Shaping a minibinder against a DUF2924 protein

The target is a DUF2924 domain-containing protein from Alphaproteobacteria, and the sequence used here may be just one domain of it. The site combines a helical patch, a strand and neighboring loops, mixing exposed tryptophans with polar and positively charged side chains.

Target sequence: MPTLDVDFDVWKALTLRRDSEEMTYNDVLRDLLGLASVEENLGTGTGWTWKGVNLPNGTELRAEYKGKEYTAKIIQDAWMQSGETKNSPSHAAWSITQAGVNGWTFWQVKKPDSDQWVSLNALRVK

The starting binder, 90 residues long: SFMLMEFDGYEVEVMFNPKKNPQMVVLLMDENDDMLIILSFFAKIDKNGNIKITEIVKILKESKKMRKVAKKLKKKMKKLFKKMIKEAQQ

Predicted starting complex, target first:
Amino acid sequence: MPTLDVDFDVWKALTLRRDSEEMTYNDVLRDLLGLASVEENLGTGTGWTWKGVNLPNGTELRAEYKGKEYTAKIIQDAWMQSGETKNSPSHAAWSITQAGVNGWTFWQVKKPDSDQWVSLNALRVK
Amino acid sequence: SFMLMEFDGYEVEVMFNPKKNPQMVVLLMDENDDMLIILSFFAKIDKNGNIKITEIVKILKESKKMRKVAKKLKKKMKKLFKKMIKEAQQ
Repeated sequence: MPTLDVDFDVWKALTLRRDSEEMTYNDVLRDLLGLASVEENLGTGTGWTWKGVNLPNGTELRAEYKGKEYTAKIIQDAWMQSGETKNSPSHAAWSITQAGVNGWTFWQVKKPDSDQWVSLNALRVK
Repeated sequence: SFMLMEFDGYEVEVMFNPKKNPQMVVLLMDENDDMLIILSFFAKIDKNGNIKITEIVKILKESKKMRKVAKKLKKKMKKLFKKMIKEAQQ
């Protein structure tokens, strides 16, 4: 995280714009600059859809491969993985494994309104 | 770029990366999305602008039928890869 040196007058002005202790100086600066809040902008669309399965925005994905955990998230209706969008679960899995794994069985998902991880394959329609 | 298509009754996913050294990956799957064939194409462009293509073919469930499908798919996808390289150089 980079830092900025500001003088007392700037510090005082920023502090006066904080409505609470939970509101950071970064929150104030983002508002003044017209940037989105630090909270992740997940989007208001219907989420990611593939072959009849819908995953709402905010859905988390994870998989374990050779003792290492890999993650992705549904953001703005897209499967976002390592800073890139993926178009299918098998493409997303191949980018990790470089092998012939079935993407439906490779990934577990947790929807934003759930505490449970389930296999992506369990959500398949037929 | 990403393309979804059908080949010999199988679903095929094609992923083309137009980087400095272009690459293309082709996934052929059955109706359950179990992967049957993986093709990988890599291009190297030498200092004279000549393009050398390397191909890797993986058949995950070997059979006479799958070897035949892989051979035809490779021929078709190699042509597509060359076309996409030319378009990406524009």

The binder initially rests its strands against target residues such as W50, H91 and W94, while its loop from N32 to M35 meets the target's K51, G100, N102, W104 and R124. All structures and outcomes here are computed predictions, and none has been measured in an assay. Each round alters the working design, the best binder so far, and is compared with it.

What does F2Y do in the binder's first strand? Result: the modelled interaction gets stronger, and Y2 is kept. F2 lay against the target's W50 and N87, whereas tyrosine lies against N87 and H91, polar neighbors that may suit its hydroxyl. The whole binder shifts too. Its M15 and N17 reach target W94, and N17 hydrogen-bonds to Q98, while its loop gives up backbone bonds to N102 and a salt bridge to K51.

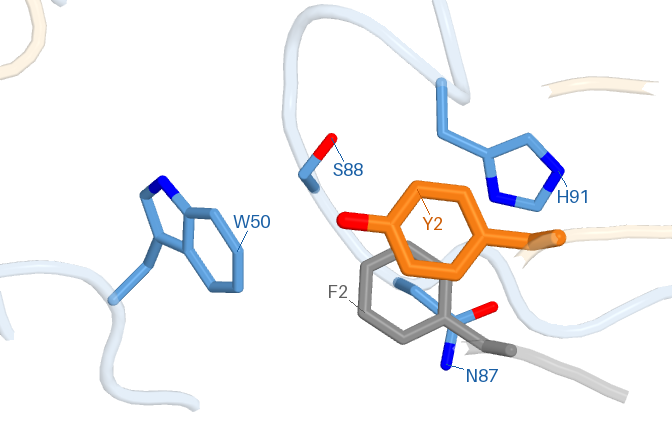
F2Y beside target W50, N87, S88 and H91, with the old side chain gray, the new one orange and target residues blue. Only one of the repeated predictions is pictured each time, with dashes for its possible hydrogen bonds; the text follows the consensus of the predictions, so the two can differ.

How does L27Q fare in the third strand? Result: the modelled interaction strengthens, and Q27 joins the working design. Leucine only rested on the target's G100. Glutamine hydrogen-bonds to S90 and the backbone of V101, so an amide seems a reasonable match for these exposed polar groups.

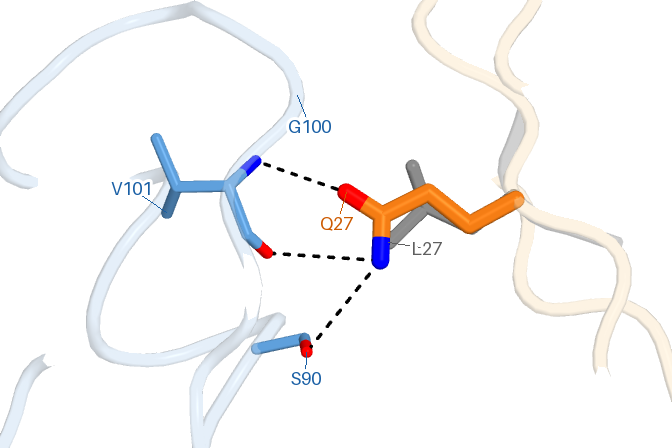
L27Q with target S90, G100 and V101.

What about V25A, on the same strand? Result: the modelled interaction gets much weaker, so valine stays. V25 touches both W94 and A99 of the target, but alanine reaches only W94. Valine's branches probably fill the space between them, and valine also favors a strand more than alanine does.

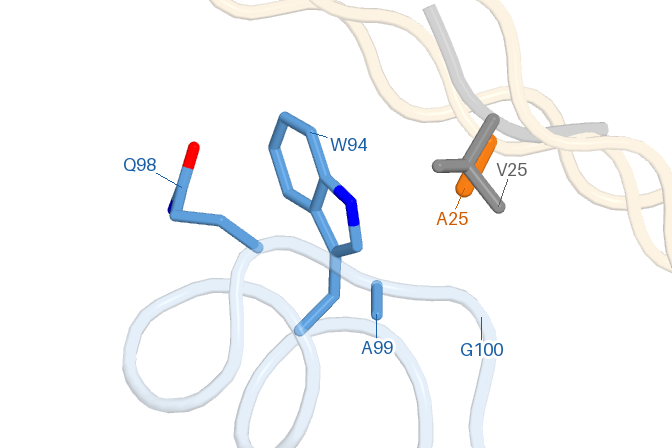
V25A with target W94, Q98, A99 and G100.

What happens with M35L in the binder's loop? Result: the modelled interaction is about the same, and M35 remains. Methionine leans on the target's V101 and N102, and leucine on N102 alone, suggesting that the V101 contact adds little.

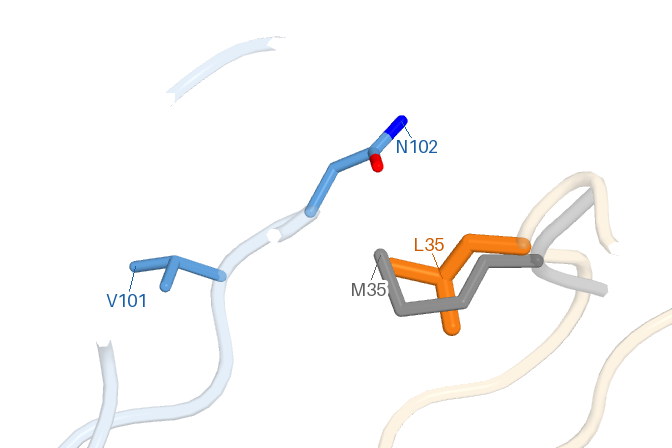
M35L with target V101 and N102.

How does the pair Y2F/Q23N do? Result: the modelled interaction weakens, and neither is kept. F2 retains the target's N87 and H91 and adds S88. In the third strand, N23 hydrogen-bonds to target Q98, which Q23 only grazed, while binder I38 leaves G100. The new contacts bring no net benefit, and this round cannot separate the two substitutions.

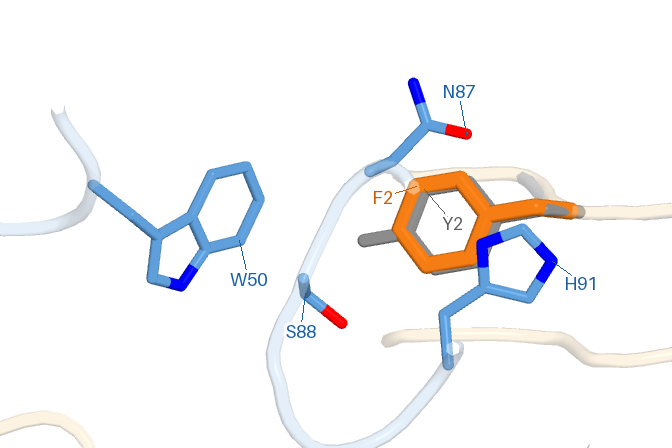
Y2F, from Y2F/Q23N, with target W50, N87, S88 and H91.

What comes of N32R in the loop? Result: the modelled interaction holds about level, so N32 stays. Both residues bond to the target's R124 through their backbone, which needs no particular side chain. Arginine also touches K126, though any gain may be offset by their shared positive charge.

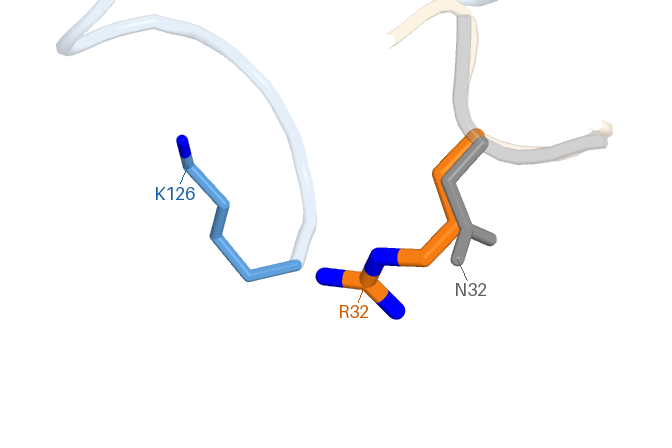
N32R with target K126.

What is the effect of N17F in the second strand? Result: a weaker modelled interaction, and the substitution is dropped. Asparagine sits against the target's W94 and hydrogen-bonds to Q98, while phenylalanine touches both without that bond. Binder E13, M15 and K19 gain contacts with W94, S95 and Q98 respectively, but Q27 loses its bond to the V101 backbone.

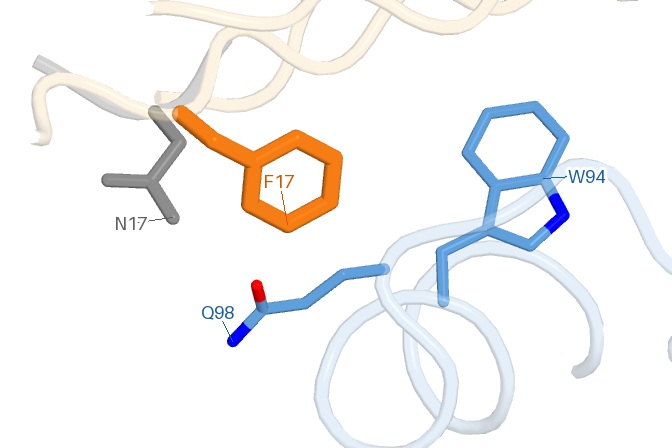
N17F with target W94 and Q98.

And N17M at the same position? Result: the modelled interaction again gets weaker, leaving N17 in place. Methionine also meets the target's W94 and Q98 without the hydrogen bond. Since both a rigid ring and a flexible chain fall short, this spot appears to prefer a small polar residue to a larger hydrophobic one.

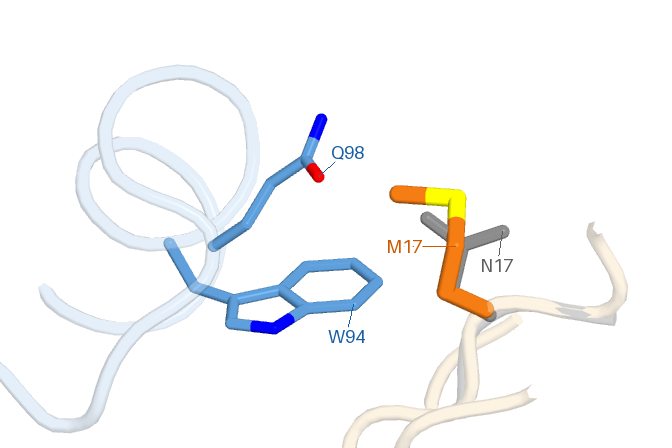
N17M with target W94 and Q98.

What does Y2S/F16D do? Result: the modelled interaction becomes far weaker, and both are discarded. S2 hydrogen-bonds to the target's N87 and still touches H91, but lacks the ring's broad surface. Position 16, in the second strand, only skims W94 either way. Binder Q23 gains W94, while N17 loses its Q98 bond and V25 leaves A99. Either substitution could be responsible, with D16 perhaps disturbing the binder's own fold.

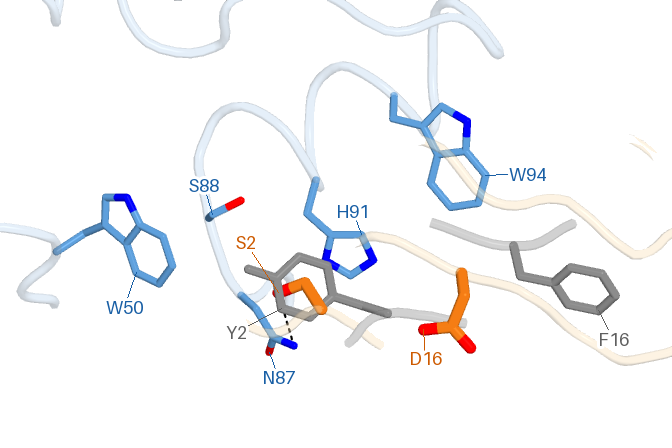
Y2S/F16D with target W50, N87, S88, H91 and W94.

How about Y2D/M35G? Result: the modelled interaction weakens sharply, and the working design is unchanged. D2 hydrogen-bonds to the target's H91 but leaves N87, and G35 loses methionine's hold on V101 and N102. The binder shifts, bringing its M29 against W50 and K51, taking D33 off K51, and trading Q27's bonds to S90 and V101 for S88. Losing the ring, loosening the loop, or both could explain the drop.

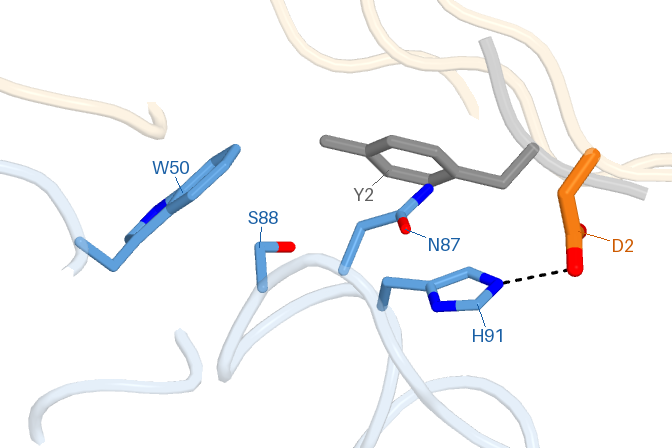
Y2D, from Y2D/M35G, with target W50, N87, S88 and H91.

What follows from M29K/M35D? Result: the modelled interaction gets stronger, and both are carried forward. In the third strand, M29 had no lasting target contact and K29 just brushes S90. D35 touches V101 and N102 more lightly than methionine did. The gains appear elsewhere: binder Q23 hydrogen-bonds to W94 and the Q98 backbone, and D33 to W50, although N17's bond to Q98 and Q27's to S90 disappear. The pair may act indirectly, and neither can be credited alone.

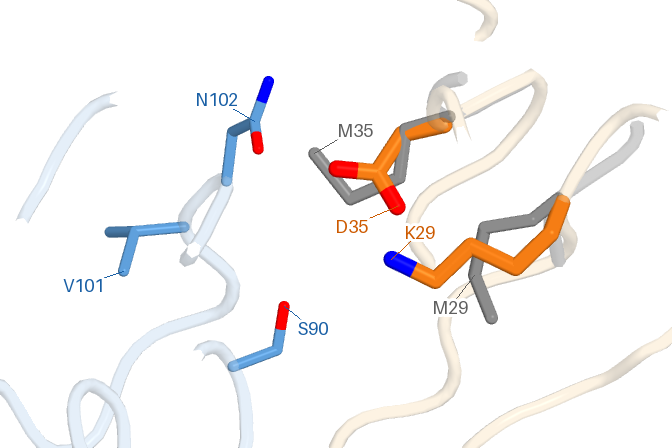
M29K/M35D with target S90, V101 and N102.

What does Q27I do? Result: there is little change in the modelled interaction, and Q27 stays. Glutamine rests on the target's G100 and bonds to the V101 backbone, whereas isoleucine only skims these and S90. Binder N17 regains its bond to Q98, which may compensate. Glutamine's hydrogen bonding thus looks dispensable in this design.

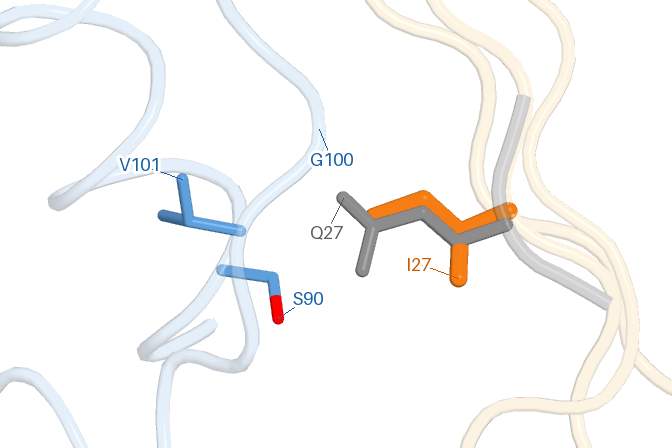
Q27I with target S90, G100 and V101.

Where does D35A lead? Result: to a much weaker modelled interaction, so aspartate remains. Its light touch on the target's V101 and N102 vanishes, which alone hardly explains the drop. Binder Q27 swaps its V101 bond for S90, Q23 loses its bonds to W94 and Q98, and K29 now sits near the like-charged target K51. With lysine at 29, aspartate may be needed to balance charge and position the loop.

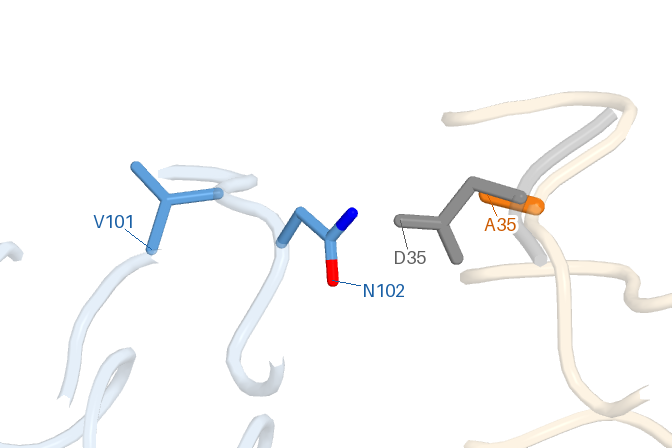
D35A with target V101 and N102.

How does M15V/D33Y fare? Result: the modelled interaction gets far weaker, and neither is adopted. In the second strand, M15 spans the target's H91 and W94, but the shorter valine reaches only W94. D33 hydrogen-bonds to W50 and W104 and sits against K51, while tyrosine touches them all without those bonds. Binder Q23 also loses its bonds to W94 and Q98. Both substitutions remove plausible supports, so the cost cannot be divided.

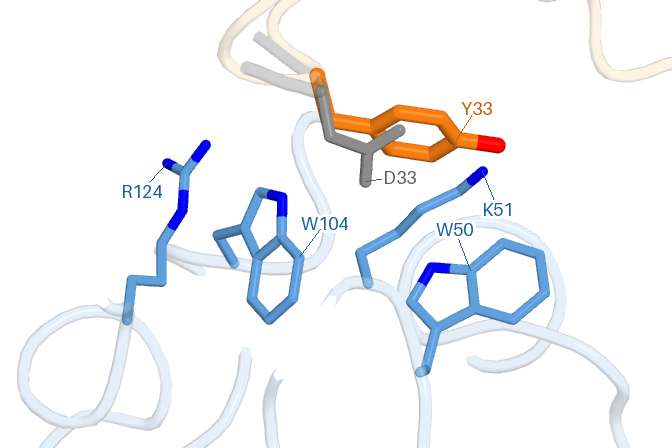
D33Y, from M15V/D33Y, with target W50, K51, W104 and R124.

What does Y2F do on its own? Result: the modelled interaction weakens, and Y2 stays. Phenylalanine again keeps the target's N87 and H91 and adds S88, while binder V25 loses A99. This isolates the hydroxyl as helpful. It makes no identified hydrogen bond, so it may work by influencing how the binder sits.

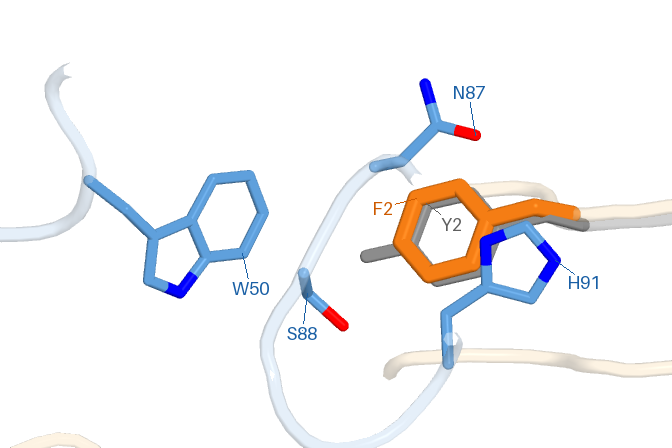
Y2F with target W50, N87, S88 and H91.

What about D33S? Result: the modelled interaction gets weaker, and D33 is retained. Serine loses aspartate's contacts with the target's W50, K51 and W104 and merely grazes R124. Binder N32 also loses its R124 bond and V25 leaves A99, while new contacts from Q27, L36 and I38 do not make up the difference. Aspartate's carboxylate probably suits this spot because it can accept bonds from tryptophan NH groups beside a positive lysine.

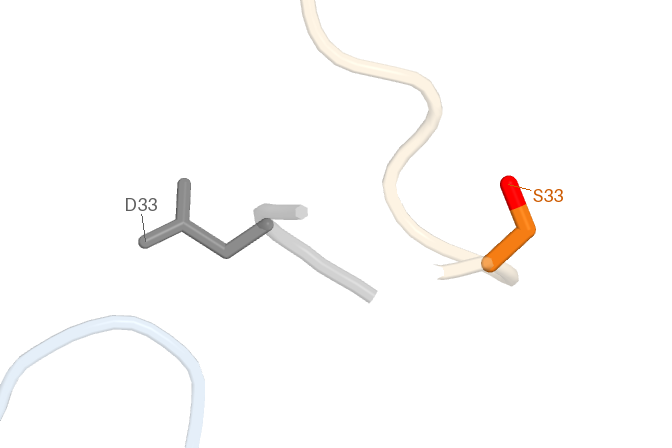
D33S, with the old binder laid onto the new pose.

The best design overall carries F2Y/L27Q/M29K/M35D. Its modelled interaction is far stronger than the starting binder's, and its interface is predicted with confidence.

Final sequence: SYMLMEFDGYEVEVMFNPKKNPQMVVQLKDENDDDLIILSFFAKIDKNGNIKITEIVKILKESKKMRKVAKKLKKKMKKLFKKMIKEAQQ

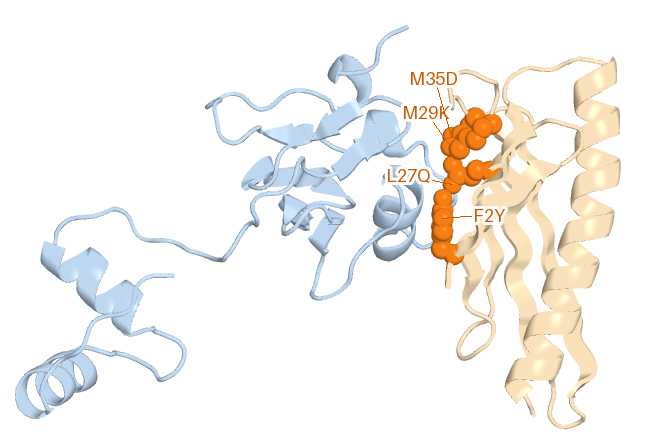
The final complex, with the target pale blue, the binder pale orange and side chains that differ from the start as orange spheres.

Around the target's helical patch, the predictions favor close-fitting side chains: tyrosine at binder position 2 against N87 and H91, and valine at 25 against W94 and A99. Position 17 does best with asparagine. M15 spanning H91 and W94 and Q23 bonding to W94 and Q98 also look useful, though neither was changed alone. Binder L4 against W50, E11's salt bridge to K51, E13's bond to S88 and I38 against G100 add untested support.

In the binder's loop, the predictions favor acidic residues: D33 among the target's W50, K51 and W104, and D35 in the company of K29. The untested D34 forms a salt bridge with R124. There is more freedom at 27, where isoleucine matches glutamine, and at 32, where arginine matches asparagine. The predictions disfavor alanine at 25 or 35, large hydrophobic residues at 17, and replacing either Y2 or D33.